Fitting a nanobody to a Deinococcus helix-turn-helix protein

How do you grip a surface where small, greasy side chains sit among charged ones? A binder has to cover the first kind without stranding the second away from water. That is the problem posed by this site, a helix and its neighbouring loops on a helix-turn-helix domain-containing protein from Deinococcus. All structures and binding outcomes here are computed, and none has been measured.

The target: MKTFRPAPEDAPVMLRPSQIVKRYSLPRDRVYRAISSGELPAYDAGSPARPAFLIREAHVEAWLESLRVAPTAPRGNK

The starting nanobody: EVQLQESGGGLVQAGGSLRLSCAASGSIGSIYTMGWYRQAPGKQREVVAVILSNGAATYVDSVKGRFTISRDNAKNTVYLQMNSLKPEDTAVYYCNVFRSIGGVYEEWGKGTLVTVSS

A model of the two together, with the target as the first chain:
Amino acid sequence: MKTFRPAPEDAPVMLRPSQIVKRYSLPRDRVYRAISSGELPAYDAGSPARPAFLIREAHVEAWLESLRVAPTAPRGNK
Amino acid sequence: EVQLQESGGGLVQAGGSLRLSCAASGSIGSIYTMGWYRQAPGKQREVVAVILSNGAATYVDSVKGRFTISRDNAKNTVYLQMNSLKPEDTAVYYCNVFRSIGGVYEEWGKGTLVTVSS
């Protein structure tokens, strides 16, 4: 919940998944997998039946950093 | 409901350092993003740094090389190490959490004032 009391947030550049795919030459399913897993934080400006994802630019940049250093995910960790 | 408690703000001389902390209490889940934003007098709030649950982070250009964001997932706590502070870093710093999985949830801290004197 965000109230007026903090000053209004700048209108940051919001990206749609298709813009992320095109701009960074990423596989579409990789972008949507990141959204569904929560690794790429997204707002949904649509409805439950027809999502319309919008992604804050800072979240895209942070997520892209994770791709640069993406670990070999440990499987079966204790 | 998640509550955010910032600490570590204060008055510091230019060139000095401060370390901000923000602990999230309550239930938010295991996959969420934390971040620091700031608002200087007469300006709009801007992102300073964000960190994903996997530790990947990004920074606004004006603080790169001087600020480091980190998190302790076991404590649901985010930190901002601020080195080589400049008067233009003077602002109220706000902690933020954002979760999209399982429904969008976002919460803001009340803010902590950082004043950098020359």

Numbering runs sequentially along each chain, with no antibody scheme, and substitutions are always in the binder. Initially, binder L52 and T58 lie against the target's helix, F98 in CDR3 rests on target P41, A42, Y43 and H59, and binder E106 forms a salt bridge with target R56. The starting design is the first running best.

Trial 1 changes N to S at position 54, T to I at 58, F to P at 98 and V to A at 104. The variant is predicted to underperform the running best, and it has no dependable pose. Proline cannot cover what the F98 ring does, and serine may not reach N54's hydrogen-bond partner, target E39, but either explanation is an inference.

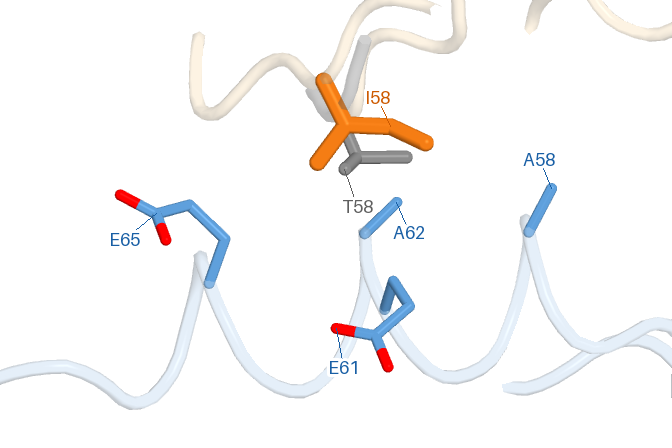
T to I at position 58 near target A58, E61, A62 and E65, with the old side chain gray, the new one orange and target residues blue. The close-ups each come from a single predicted structure, whose polar contacts are dashed; some don't hold up in repeat predictions, and the text doesn't count them.

Trial 2 makes I to H at position 31, A to K at 57, S to Y at 100 and E to Q at 106: likely a far poorer binder. The model cannot place it reliably. Glutamine lacks the charge that pairs with target R56, and tyrosine may crowd target P41 and A42.

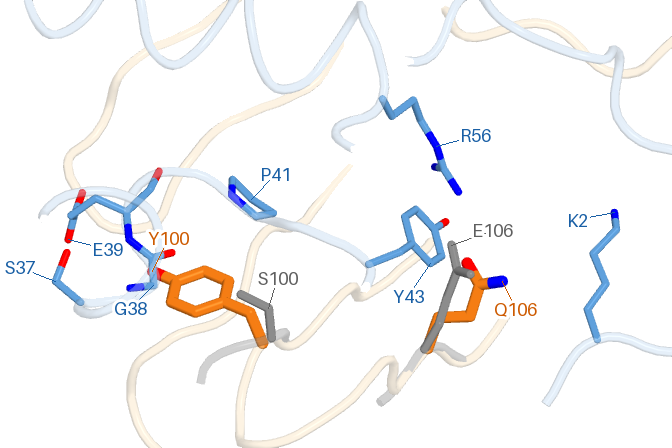
S to Y at 100 and E to Q at 106, laid onto the earlier pose, near target P41, Y43 and R56.

Trial 3 tries I to V at position 31, T to N at 33, T to V at 58 and S to V at 100. This one is dropped, with much weaker predicted binding and an uncertain pose. Valine has threonine's shape without its hydroxyl, which might matter beside target E61, though three other substitutions cloud the comparison.

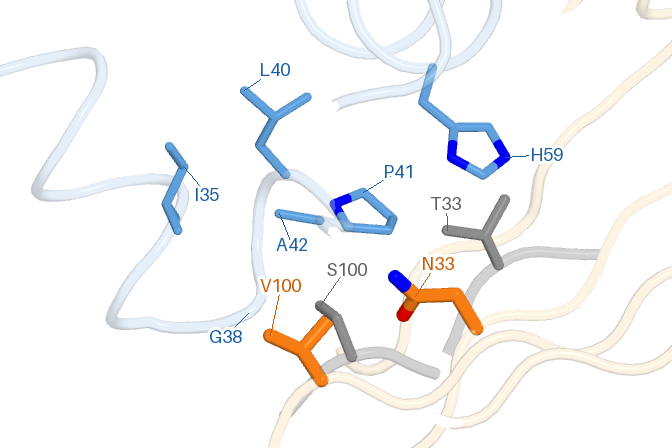
S to V at 100 and T to N at 33, near target P41, A42 and H59.

Given V to L at position 50, F to M at 98, S to H at 100 and I to K at 101, trial 4 is expected to fall far short of the running best. No convincing pose emerges. Flexible methionine may be a poor substitute for a flat ring against target P41 and Y43.

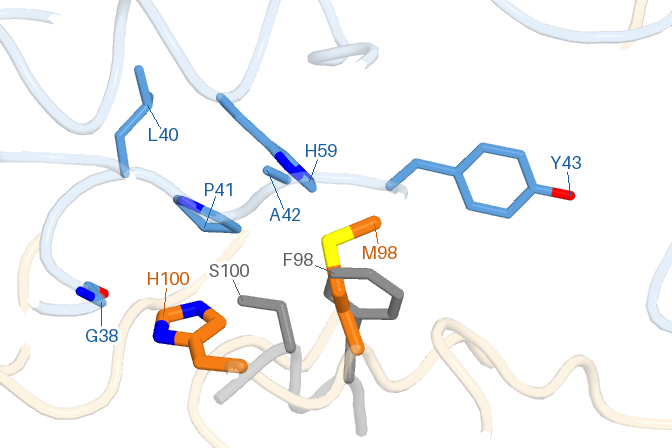
F to M at 98 and S to H at 100, near target P41, A42, Y43 and H59.

Trial 5 changes only S to R at position 53, in CDR2, and the predicted interface is worse. Serine grazes target E39, but arginine forms no salt bridge there and merely brushes target G38. The pose shifts: binder T33 gains a hydrogen bond to target H59, while binder Y37 loses one to target R56 and binder L52 leaves target P41. A nearby opposite charge does not guarantee a pairing.

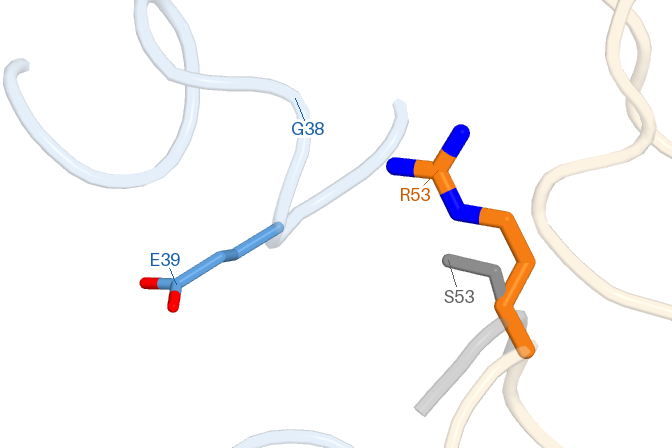
S to R at 53, near target G38 and E39.

Trial 6 brings T to S at position 33, A to S at 57, I to F at 101 and E to D at 106. Neither it nor the running best is predicted to bind better, so nothing carries forward. In a shifted pose, binder S33 hydrogen-bonds to target H59, while F101 loses isoleucine's contact with target S37. The shorter D106 keeps the salt bridge to target R56 but gives up the hydrogen bond to target Y43. Gains and losses seem to cancel.

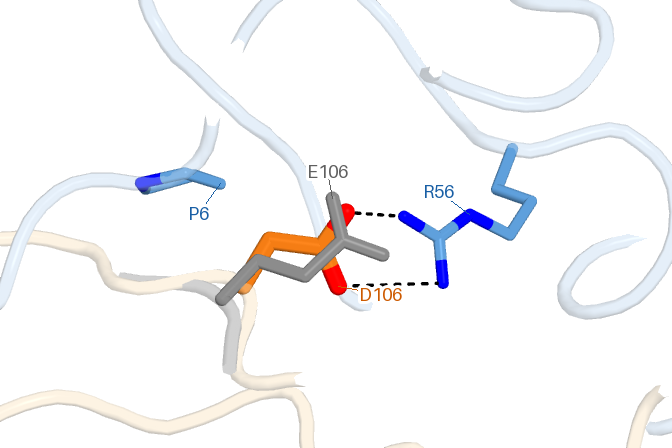
E to D at 106, with the old binder laid onto the new pose, near target P6 and R56.

Trial 7 changes I to M at position 31, A to G at 56, V to E at 104 and E to T at 107. The variant is predicted to outperform the running best, and all four carry forward. The new side chains explain little: M31 still meets target G38, G56 loosens its contact with the helix, and neither E104 nor T107 touches the target steadily. The gain may come from their neighbours. Binder Y105 takes over from V104 against target Y43 and hydrogen-bonds to the backbone of target D44, while binder N54 now bonds to target S66.

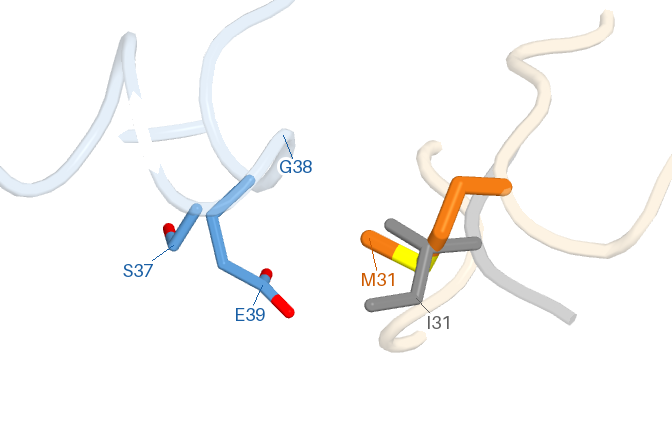
I to M at 31, near target S37, G38 and E39.

Trial 8 makes V to Y at position 50, G to H at 56, E to M at 104 and Y to R at 105: likely a much poorer binder, with no settled pose. Two rings replace small residues facing the target's helix and may not fit, while the tyrosine against target Y43 is gone.

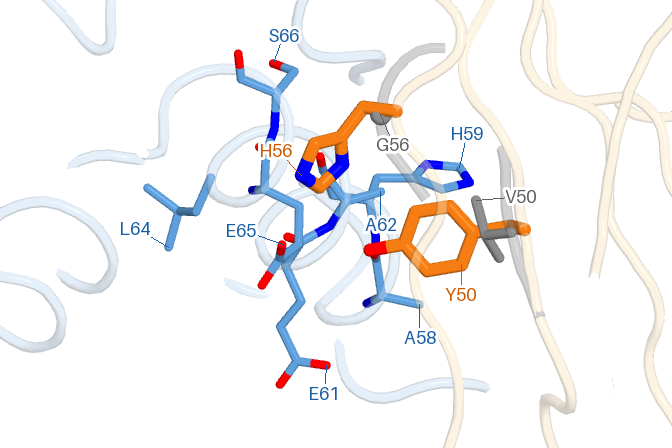
V to Y at 50 and G to H at 56, laid onto the earlier pose, near target A58, A62 and S66.

Trial 9 tries N to T at position 54, G to F at 56, F to G at 98 and E to Q at 104. It is dropped for weaker predicted binding. The pose shifts, and binder F56 finds room against target E65, S66 and V69. But T54 loses the hydrogen bond to target S66, and G98 only skims target P41 and H59. New contact at the edge apparently cannot repay these losses.

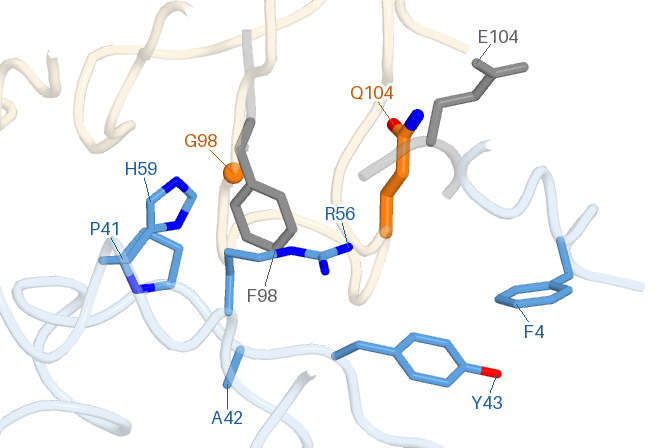
F to G at 98 and E to Q at 104, near target P41, A42, Y43 and H59.

With N to H at position 54, A to H at 57, F to L at 98 and E to Q at 106, trial 10 is expected to fall well short. Its placement is unresolved. Shrinking the side chain over target P41 and removing the charge opposite target R56 could each contribute.

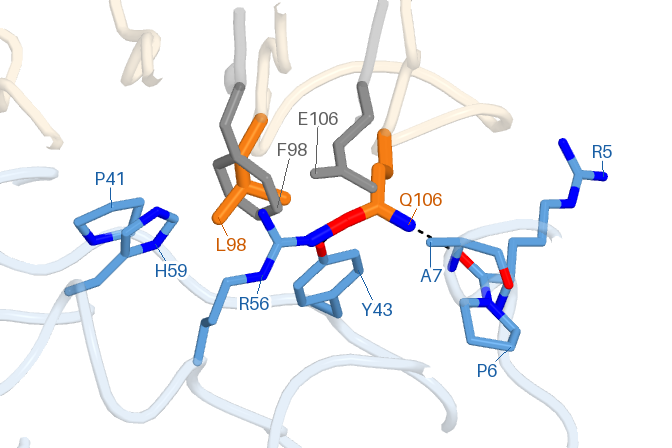
F to L at 98 and E to Q at 106, near target P41, Y43, R56 and H59.

Trial 11 changes V to N at position 50, A to K at 57, T to I at 58 and S to Y at 100. The predicted interface is far worse, with no trustworthy pose. Polar asparagine and bulkier isoleucine may both suit the small methyl groups of target A58 and A62 poorly.

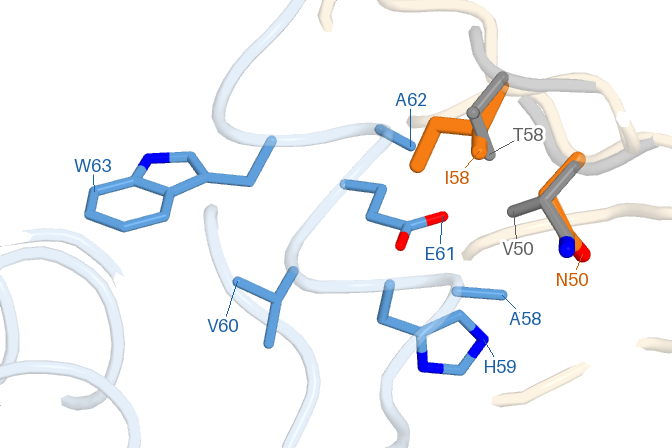
T to I at 58 and V to N at 50, laid onto the earlier pose, near target A58, E61 and A62.

Trial 12 brings T to K at position 33, L to Y at 52, G to Y at 56 and S to G at 100. Of the two designs, the running best is predicted to bind far better, and the variant cannot be confidently placed. Binder L52 nestles among target P41, A62 and W63, where a longer, polar-tipped tyrosine may not fit.

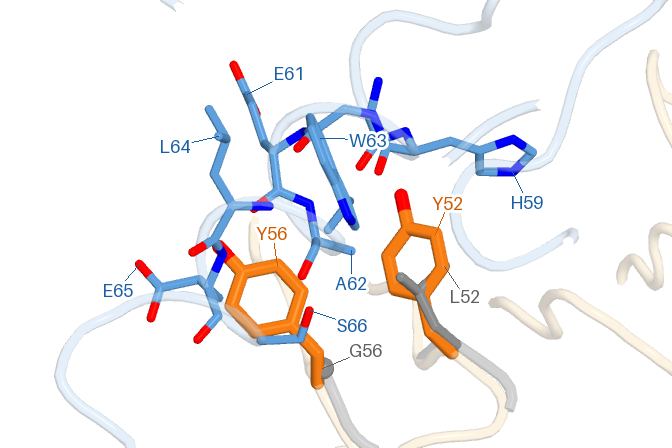
L to Y at 52 and G to Y at 56, laid onto the earlier pose, near target A62, W63 and S66.

Trial 13 changes T to Y at position 33, F to Y at 98, E to Q at 104 and Y to R at 105. It is predicted to underperform by a wide margin and has no clear pose. Positions 33 and 98 both face target P41 and H59, so enlarging them together may overfill that space.

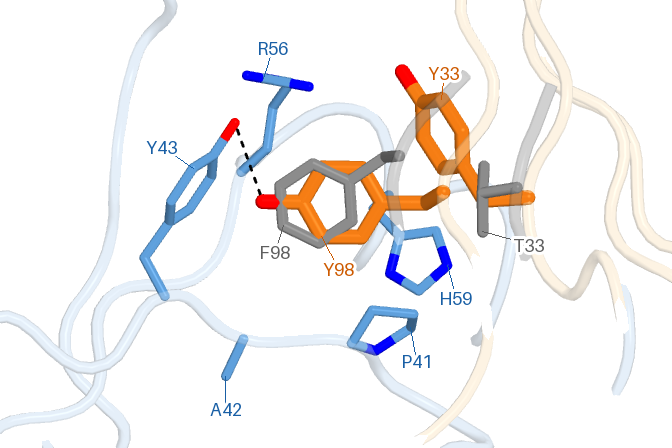
F to Y at 98 and T to Y at 33, near target P41, Y43 and H59.

Trial 14 makes G to L at position 56, F to L at 98, Y to S at 105 and E to D at 106: likely a far poorer binder, again without a reliable pose. Aspartate kept the salt bridge in trial 6, so suspicion falls more on losing both rings beside target Y43.

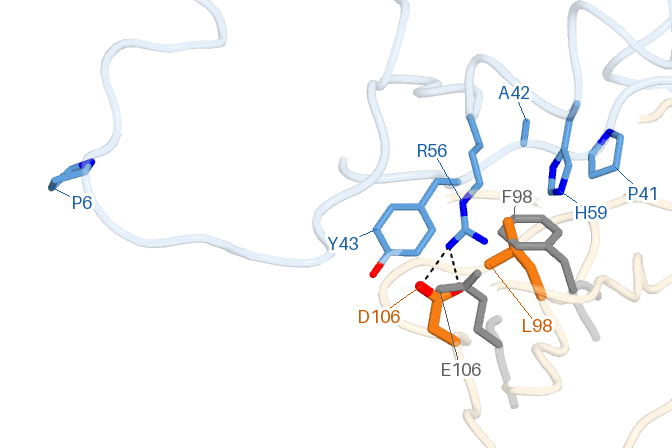
F to L at 98 and E to D at 106, near target P41, Y43 and R56.

Trial 15 tries V to A at position 50, L to R at 52, F to L at 98 and Y to R at 105. It is dropped, with much weaker predicted binding and a doubtful pose. Arginine puts a charge where leucine meets target P41 and W63, plausibly a costly place to shed water.

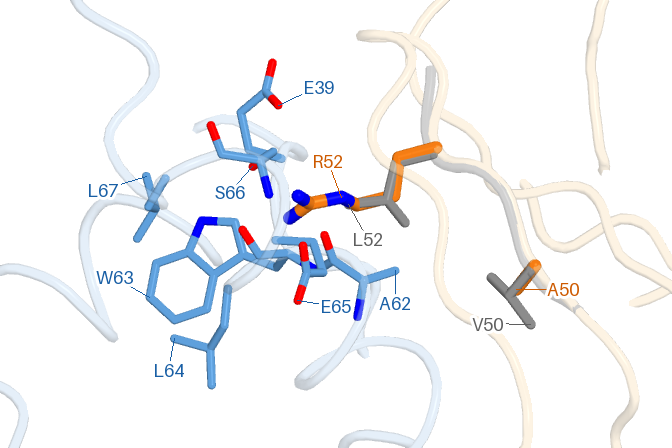
L to R at 52 and V to A at 50, laid onto the earlier pose, near target E39, A62 and W63.

Given only Y to F at position 105, trial 16 is expected to surpass the running best, and it replaces it. Surprisingly, phenylalanine makes no steady target contact here. Binder E104 inherits both the packing on target Y43 and the hydrogen bond to the target D44 backbone. Removing the hydroxyl may let CDR3 settle differently, but this exchange of contacts does not itself explain the gain.

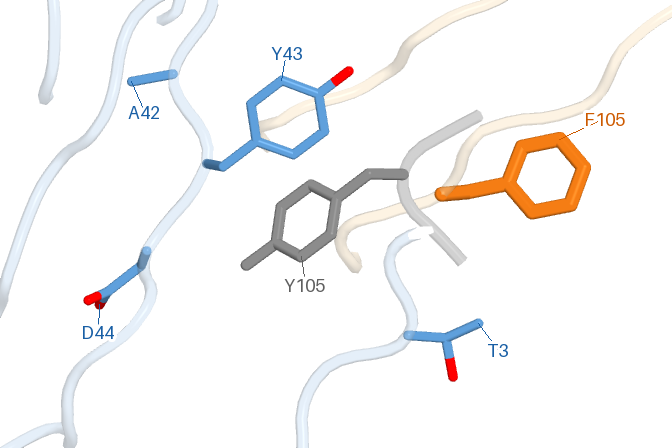
Y to F at 105, near target A42, Y43 and D44.

Trial 17 changes M to I at position 31, T to S at 33, G to A at 56 and A to I at 57. The predicted interface is better, and all four are kept. Binder S33 adds a hydrogen bond to target H59, which threonine was only resting against, and A56 sets its methyl on target A62. I31 loses contact with target G38, and I57 only brushes the helix. The pose shifts, bringing binder Y32 onto target P41 and moving binder L52 from target W63 to H59. No single substitution can claim the credit.

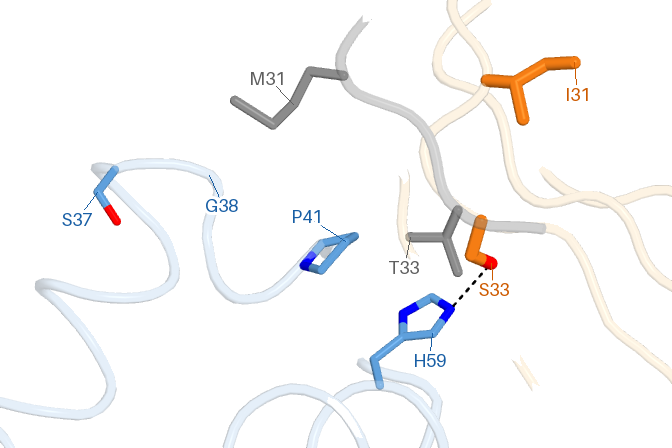
T to S at 33 and M to I at 31, near target G38, P41 and H59.

That variant is the overall best, with a confidently modelled interface and far better predicted binding than the start. Positions 31 and 56 are back to their original residues, leaving binder S33, I57, E104, F105 and T107 as the differences.

The final design: EVQLQESGGGLVQAGGSLRLSCAASGSIGSIYSMGWYRQAPGKQREVVAVILSNGAITYVDSVKGRFTISRDNAKNTVYLQMNSLKPEDTAVYYCNVFRSIGGEFETWGKGTLVTVSS

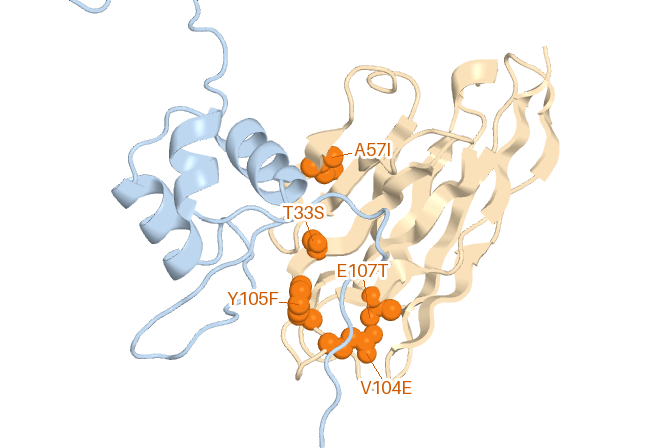
The final complex, with the target pale blue, the binder pale orange and side chains that differ from the start as orange spheres.

The predictions favor a nonpolar centre. Binder F98 covers target M14, P41, A42, Y43 and H59, flanked by binder Y32 on target P41 and by F105, which in the final pose reaches target M14 and Y43. Against the target's helix around A58 and A62, they favor compact binder residues: V47, V50, L52, A56 and T58. Polar partners complete the site, with a small hydroxyl at binder 33 for target H59 and an acid at binder 106 for target R56. The framework helps too, with Q39 hydrogen-bonding to target D10, Y37 on target P12 and W108 on target P8 and A11.

The predictions argue against replacing binder F98 or L52, neutralizing position 106, adding bulk at 33, 50 or 100, and placing arginine at 53 or 105. Except at 53, these warnings come from grouped substitutions, so they are leads rather than isolated effects.